Student: The target is a DUF2291 family protein from Escherichia coli: ADRNRSHWSTSKTPSYTKSVSWQHHPVAELMAALQAEKDVDAACKTLGYRSQEENPCIFYVKVEGSITNIDAKSRSGKMTITDISGTNIVVQTGPTLRGTLLRDAYKGASYEHFNDQVLFGEYGRAINEQAINMIQSAKLKTGETVQVYGVFSAWDIPQTIPDITPAKIARAGGE

The starting design is a 73-residue minibinder: MSEEEIREIVEEFLRERGLEEFSFRFGEEEFPYFFFFEELDRLFEFLKRRGGDNFSPRDEFRVFIEFLKFLSQ

A model of the two together, with the target as the first chain:
């Protein structure tokens, strides 16, 4: 085995350095850019992704701010991040994460490439479980400053920030 | 492919990536070094390099699932 454990984190694949890679945009900039687009189809070509045009468009977003609320009363838990401008952004925290958004957001593994509906479903559940384990293991509390990289989907240009499904989370600043 | 063969492929990838004893870290020095979308890209490239034409799409998915299960443990 190779001992270069940090090398994989230092390399972004070259195919993802193009302007439409799954790189995440600060949420305020993304929302402003979306309002300038004619419609969701135009927005998706420049700012988002979908494997087929009949699907809703997936947008990749970065959120930074303080956790101001955590609602864990149901298994579909949520937290609210308030950014420096005072904007409230809702992020799903689980422990239940339903749907296929994270599966569909990964550009390298669409259904058309694998053509097995049962296995594609299992793959989607595995991605959701990884995302939930990530965010639950972080033991997040109100008052902490965090960065969340995630996604939302939209059928039309959103007028408000949709709930974010997380794919990565980090605490900002020095502990 | 057998379950053992799938697991062996994942273990080989984990060794190459230095993830055999993966541990999730938050916020101490920089952003977490792990983003599972990026690792799935690397796994896909690994499968192509290792023997890409010999993997059925079904077996590739089974490898992806096994890898994700490892990360969730």
């Amino acid at each position: 085995a190779d001992r270069n454990r940090s090398h994989w984190s230092t390399s972004k694949t070259p195919s993802y350095t193009k302007s439409v890679s799954w790189q995440h945009h600060p949420v305020a900039e993304l929302m402003a850019a979306l309002q300038a687009e004619k419609d969701v189809d135009a927005a998706c070509k420049t700012l988002g992704y979908r494997s087929q045009e009949e699907n809703p468009c997936i947008f990749y977003v970065k959120v930074e701010g303080s956790i101001t609320n955590i609602d864990a009363k149901s298994r579909s838990g949520k937290m609210t991040i308030t950014d420096i401008s005072g904007t409230n952004i809702v992020v799903q925290t689980g422990p239940t994460l339903r749907g296929t958004l994270l599966r569909d957001a990964y550009k390298g593994a669409s259904y058309e490439h694998f053509n097995d509906q049962v296995l594609f479903g299992e793959y989607g559940r595995a991605i959701n479980e990884q995302a939930i384990n990530m965010i639950q293991s972080a033991k997040l509390k109100t008052g902490e400053t965090v960065q969340v990289y995630g996604v939302f989907s939209a059928w039309d240009i959103p007028q408000t920030i949709p709930d974010i499904t997380p794919a990565k989370i980090a605490r900002a600043g020095g502990e | 492919m057998s379950e053992e063969e799938i697991r062996e492929i994942v273990e080989e990838f984990l060794r190459e990536r230095g993830l055999e004893e993966f541990s999730f870290r938050f916020g101490e020095e920089e952003f977490p070094y792990f983003f599972f979308f990026e690792e799935l890209d690397r796994l896909f490239e690994f499968l192509k390099r290792r023997g890409g034409d010999n993997f059925s799409p079904r077996d590739e998915f089974r490898v992806f699932i096994e890898f994700l299960k490892f990360l969730s443990q």

Where do they meet?

Tutor: Every structure and binding verdict here comes from computation, not experiment. The binder's second helix lies against target Trp22, Tyr106 and Ile127, while its third covers target Phe114, Leu119 and Tyr123. Each mutant is made from the best design so far, the parent.

Student: The first mutant pairs E45R in helix 2 with L71Q in helix 3. Glu45 grazes target Thr13, and Leu71 rests on target Gln130. Would it bind less well than the parent?

Tutor: Yes, far less well, by prediction. No reliable pose emerges, so contacts cannot explain the loss, and neither change can be singled out.

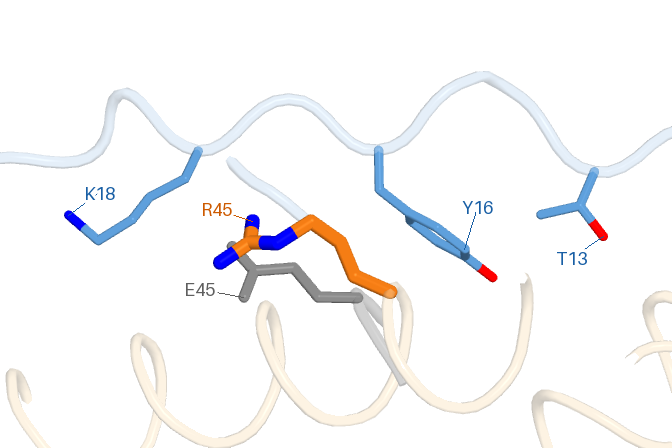
E45R near target Thr13, Tyr16 and Lys18, with the old side chain gray, the new one orange and target residues blue. Throughout, dashed lines are the polar contacts of just the one model drawn; only those that persist from model to model count as bonds in the text.

Student: R17L changes helix 1 and E20K a loop, where neither original residue steadily touches the target. If built, would this mutant beat the parent?

Tutor: Probably not; it is predicted to fall short. The new residues make no steady contact either. Elsewhere, binder Phe37 gains target Tyr60 and binder Phe35 loses target Ala167, which offers no clear explanation.

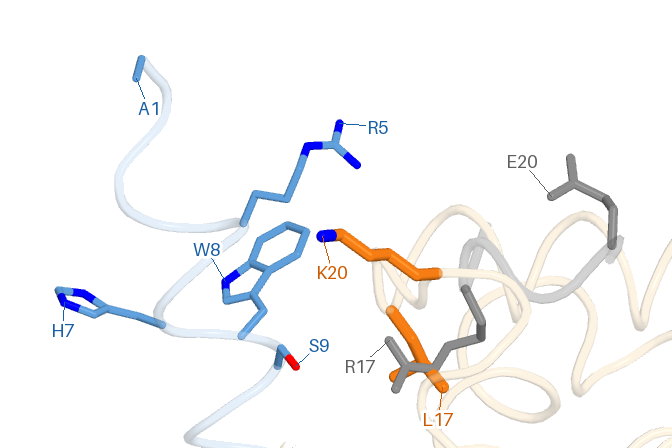
R17L and E20K, with target Arg5, His7 and Trp8.

Student: In helix 3, Phe61 sits against target Phe114, Leu119, Phe120 and Tyr123. Does F61M make a weaker or stronger partner?

Tutor: Stronger, the prediction suggests, and this becomes the parent. Met61 touches the same residues. Its flexible, nonpolar chain may settle into this hydrophobic patch more comfortably than a rigid ring.

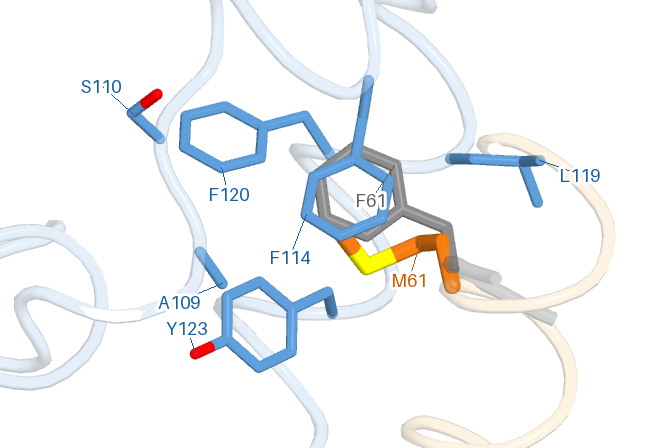
F61M among target Phe114, Leu119, Phe120 and Tyr123.

Student: F37W and D41Y both alter helix 2. Phe37 touches target Trp22, Ala105, Tyr106 and Ile127; Asp41 touches target Tyr16 and hydrogen-bonds to Tyr106 through side chain and backbone. Would this mutant bind less well?

Tutor: Yes, less well in the model. The pose shifts, and Trp37 adds target Tyr60, Leu102, Val151 and Ala167 but leaves Ile127. Tyr41 reaches target Val20 but keeps only the backbone bond to Tyr106. The added bulk or the lost bond could be responsible.

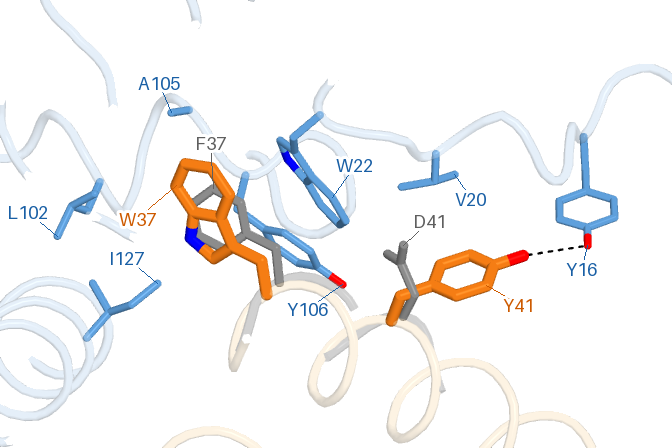
F37W and D41Y, with target Tyr16, Trp22, Tyr106 and Ile127.

Student: Binder Arg17 in helix 1 and Arg42 in helix 2 have no lasting target contacts. Would a mutant with R17E and R42S outdo the parent?

Tutor: Probably not; weaker binding is expected. The pose shifts, with Glu17 just brushing target Arg5 and Trp8, and Ser42 making no steady contact. Both mutants lacking Arg17 fare worse, but each carries another change, so the cause stays open.

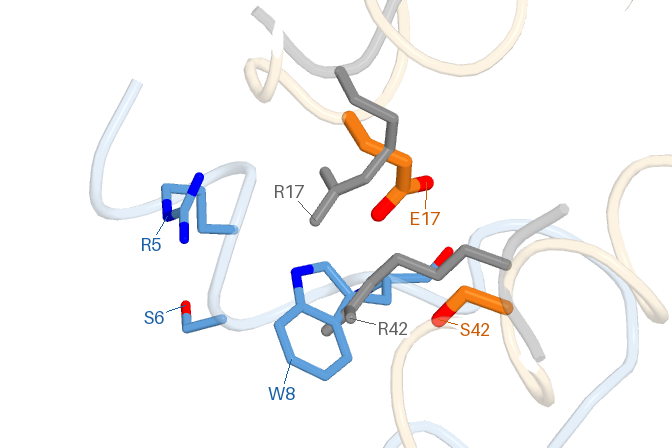
R17E and R42S, with target Arg5, Ser6 and Trp8.

Student: D41E lengthens the helix 2 aspartate that touches target Tyr16 and bonds to Tyr106. Is that a weaker or stronger partner?

Tutor: Much weaker, according to the prediction. Glu41 retains the backbone bond to Tyr106 but loses the side-chain bond and its packing against both tyrosines, and the binder shifts. Since the charge is unchanged, aspartate's shorter reach probably matters. Tyrosine here also lost that bond.

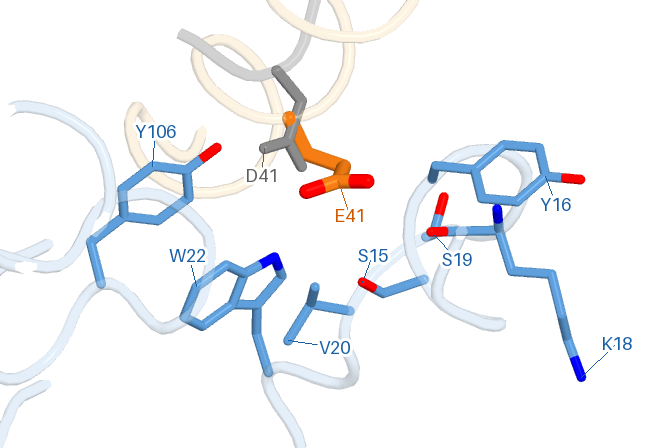
D41E beside target Tyr16, Trp22 and Tyr106.

Student: In this parent, Glu45 of helix 2 leans on target Thr13. Would E45L bind less well?

Tutor: Yes, the computed binding is weaker. Leu45 finds no steady partner, and as the pose moves, binder Tyr33 loses target Ala170 and binder Phe36 loses target Ala131. Glutamate may suit this polar spot better, which would also fit the earlier mutant containing E45R.

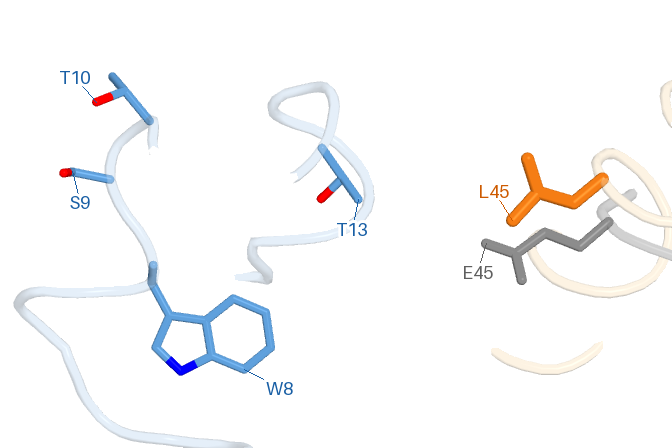
E45L with target Trp8, Thr10 and Thr13.

Student: Phe36, also in helix 2, contacts target Ile127, Gln130, Ala131 and Ala167. Assuming F36V were built, would it beat the parent?

Tutor: Most likely, yes, by prediction, so it is carried forward alongside F61M. Val36 keeps only Ile127 and Gln130, while binder Phe37 picks up target Ala167. The smaller side chain may give its neighbor room to seat better.

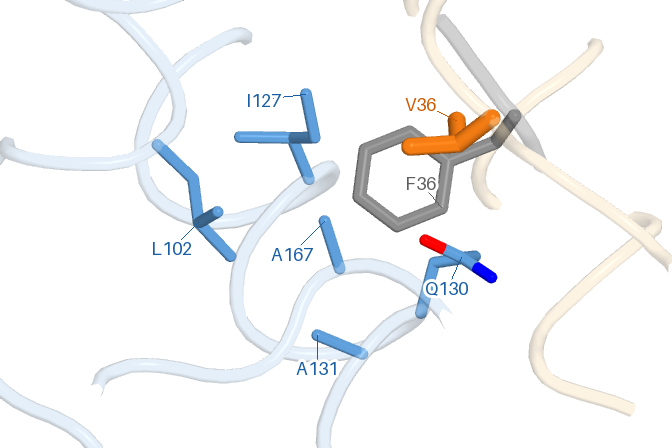
F36V with target Ile127, Gln130, Ala131 and Ala167.

Student: The binder's loop residue Phe35 lies against target Trp22, His24, Ala167 and Lys168. Is F35M weaker or stronger?

Tutor: Apparently neither; predicted binding is about level, and the parent stays. Met35 holds the same contacts, suggesting that another sizeable nonpolar side chain can stand in for the ring.

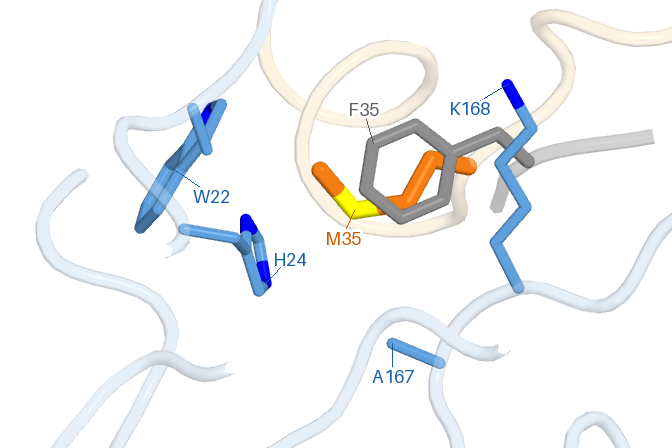
F35M against target Trp22, His24, Ala167 and Lys168.

Student: Arg58 in helix 3 forms a salt bridge with target Asp116 and touches Leu119. Would R58F bind less well?

Tutor: No, about as well in the model, so Arg58 is retained. Phe58 rests against both target residues without the charge pair. Its packing may make up for the bridge, or the bridge may contribute little.

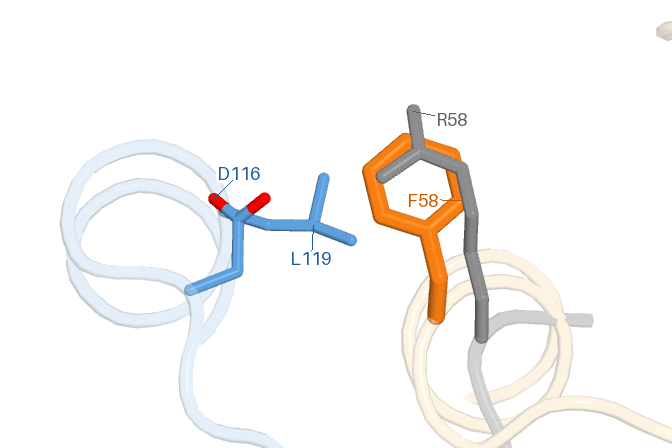
R58F beside target Asp116 and Leu119.

Student: M61Q puts an amide in helix 3 where methionine meets target Phe114, Leu119, Phe120 and Tyr123. Would that mutant beat the parent?

Tutor: Probably not; it is predicted to fall far short. The pose shifts, and Gln61 leaves the patch to hydrogen-bond with target Asp116. Glutamine resembles methionine in size, so polarity is the likely problem: both phenylalanine and methionine keep that patch covered.

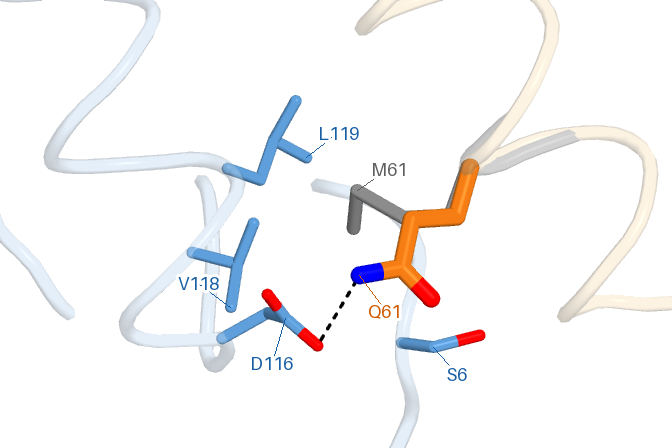
M61Q with target Asp116, Val118 and Leu119, the old binder laid onto the new pose.

Student: Leu40 in helix 2 touches target Tyr106 and bonds to it through the backbone. Phe64 in helix 3 touches target Tyr106 and Ala109. Is L40E with F64H weaker or stronger?

Tutor: Far weaker, it appears from the model, and the binder adopts a different pose. Glu40 only skims target Trp8, while His64 hydrogen-bonds to Trp8 and contacts target Tyr123. Burying polar groups near Tyr106 is plausibly costly, though the two effects cannot be separated.

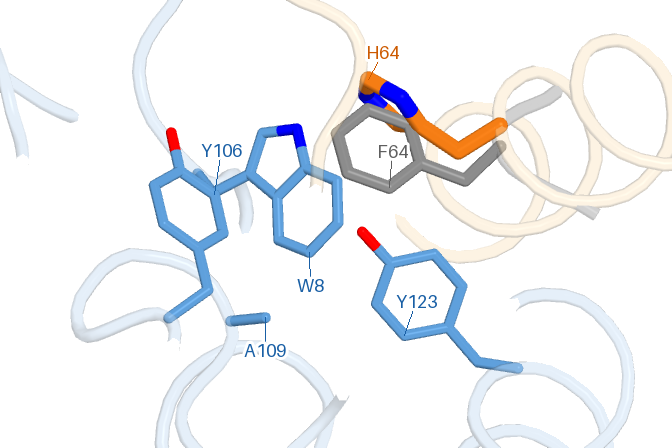
F64H with target Trp8, Tyr106, Ala109 and Tyr123.

Student: F64I replaces that same ring beside target Tyr106 and Ala109. It comes with K69R, at a helix 3 lysine lacking steady contacts. Would this mutant bind less well?

Tutor: No, it is predicted to bind better, and it becomes the parent. In a shifted pose, Ile64 meets target Tyr123 and Arg69 forms a salt bridge with target Glu122. Binder Phe24 gains target Asn133, while binder Leu68 and Leu71 release Gln130. The gain could come from the nonpolar repacking, the charge pair or both.

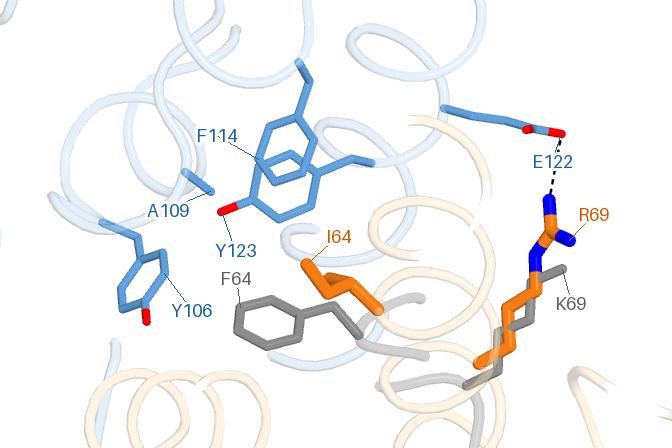
F64I and K69R, with target Tyr106, Ala109, Glu122 and Tyr123.

Student: F35S returns to the loop phenylalanine on target Trp22, His24, Ala167 and Lys168. If made, would it outdo the parent?

Tutor: Probably not; expected binding drops. Ser35 keeps only Lys168, and the pose moves. Serine is probably too small and polar to cover a surface that phenylalanine and methionine both span.

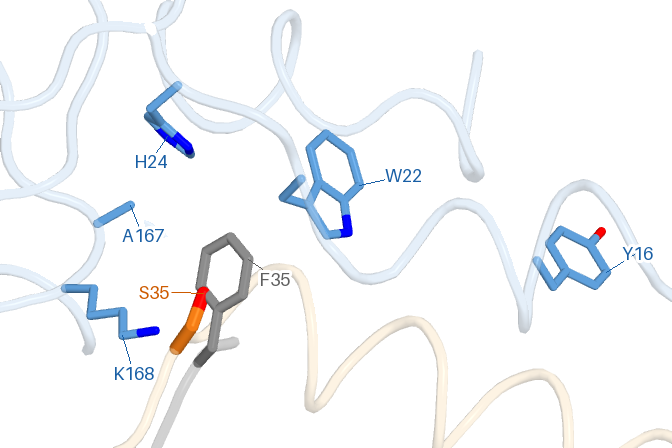
F35S with target Trp22, His24, Ala167 and Lys168.

Student: Ser72 in helix 3 touches target Glu129 and hydrogen-bonds to the backbone of Gln130. Is S72H a weaker or stronger partner?

Tutor: Weaker, as modelled. His72 lies against target Asn133 and gives up both earlier contacts. A small hydroxyl may reach that backbone where a bulky ring cannot.

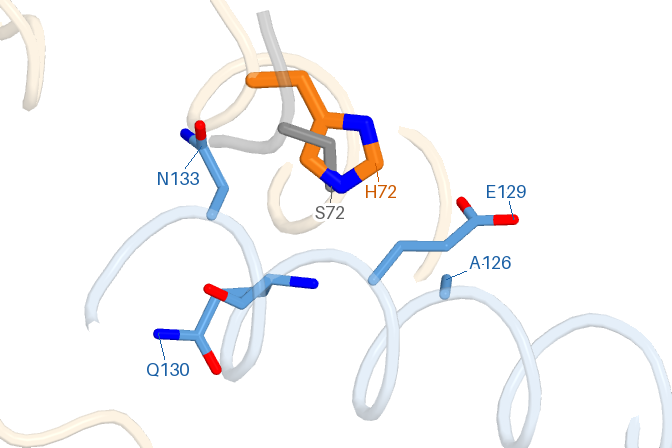
S72H near target Glu129, Gln130 and Asn133.

Student: Which design comes out best overall?

Tutor: The one carrying F36V, F61M, F64I and K69R. It is predicted to bind far better than the start, with a confidently modelled interface. Its sequence is: MSEEEIREIVEEFLRERGLEEFSFRFGEEEFPYFFVFEELDRLFEFLKRRGGDNFSPRDEMRVIIEFLRFLSQ

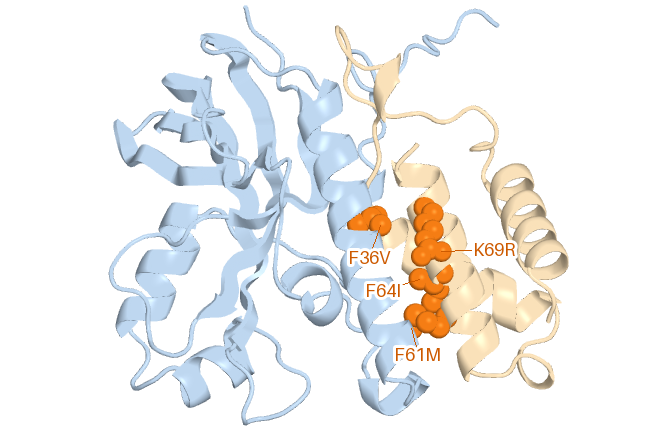
The whole final complex, with the target pale blue, the binder pale orange and side chains that differ from the start as orange spheres.

Student: So what does this target want from a binder?

Tutor: The predictions favor a nonpolar face on helix 3. Binder Met61, Ile64, Ile65 and Leu68 together cover target Phe114, Leu119, Tyr123 and Ile127, with methionine the best of the residues tried at 61. Alongside them, binder Arg69 pairs with target Glu122, although its benefit is seen only together with Ile64. Position 58 accepts arginine or phenylalanine.

Around target Trp22 and Tyr106, they favor a large nonpolar residue at binder position 35, with Phe37 and Leu40 retained, though those two are never varied alone. Next door at 36, valine does better than phenylalanine. The polar contacts seem to need short side chains: binder Asp41 for target Tyr106, and binder Ser72 for the backbone of target Gln130.

The predictions argue against replacing binder Glu45, lengthening 41 or 72, or putting polar residues on the hydrophobic patches. Extra bulk is no guarantee either, since fit appears to matter more here than how many residues a side chain touches.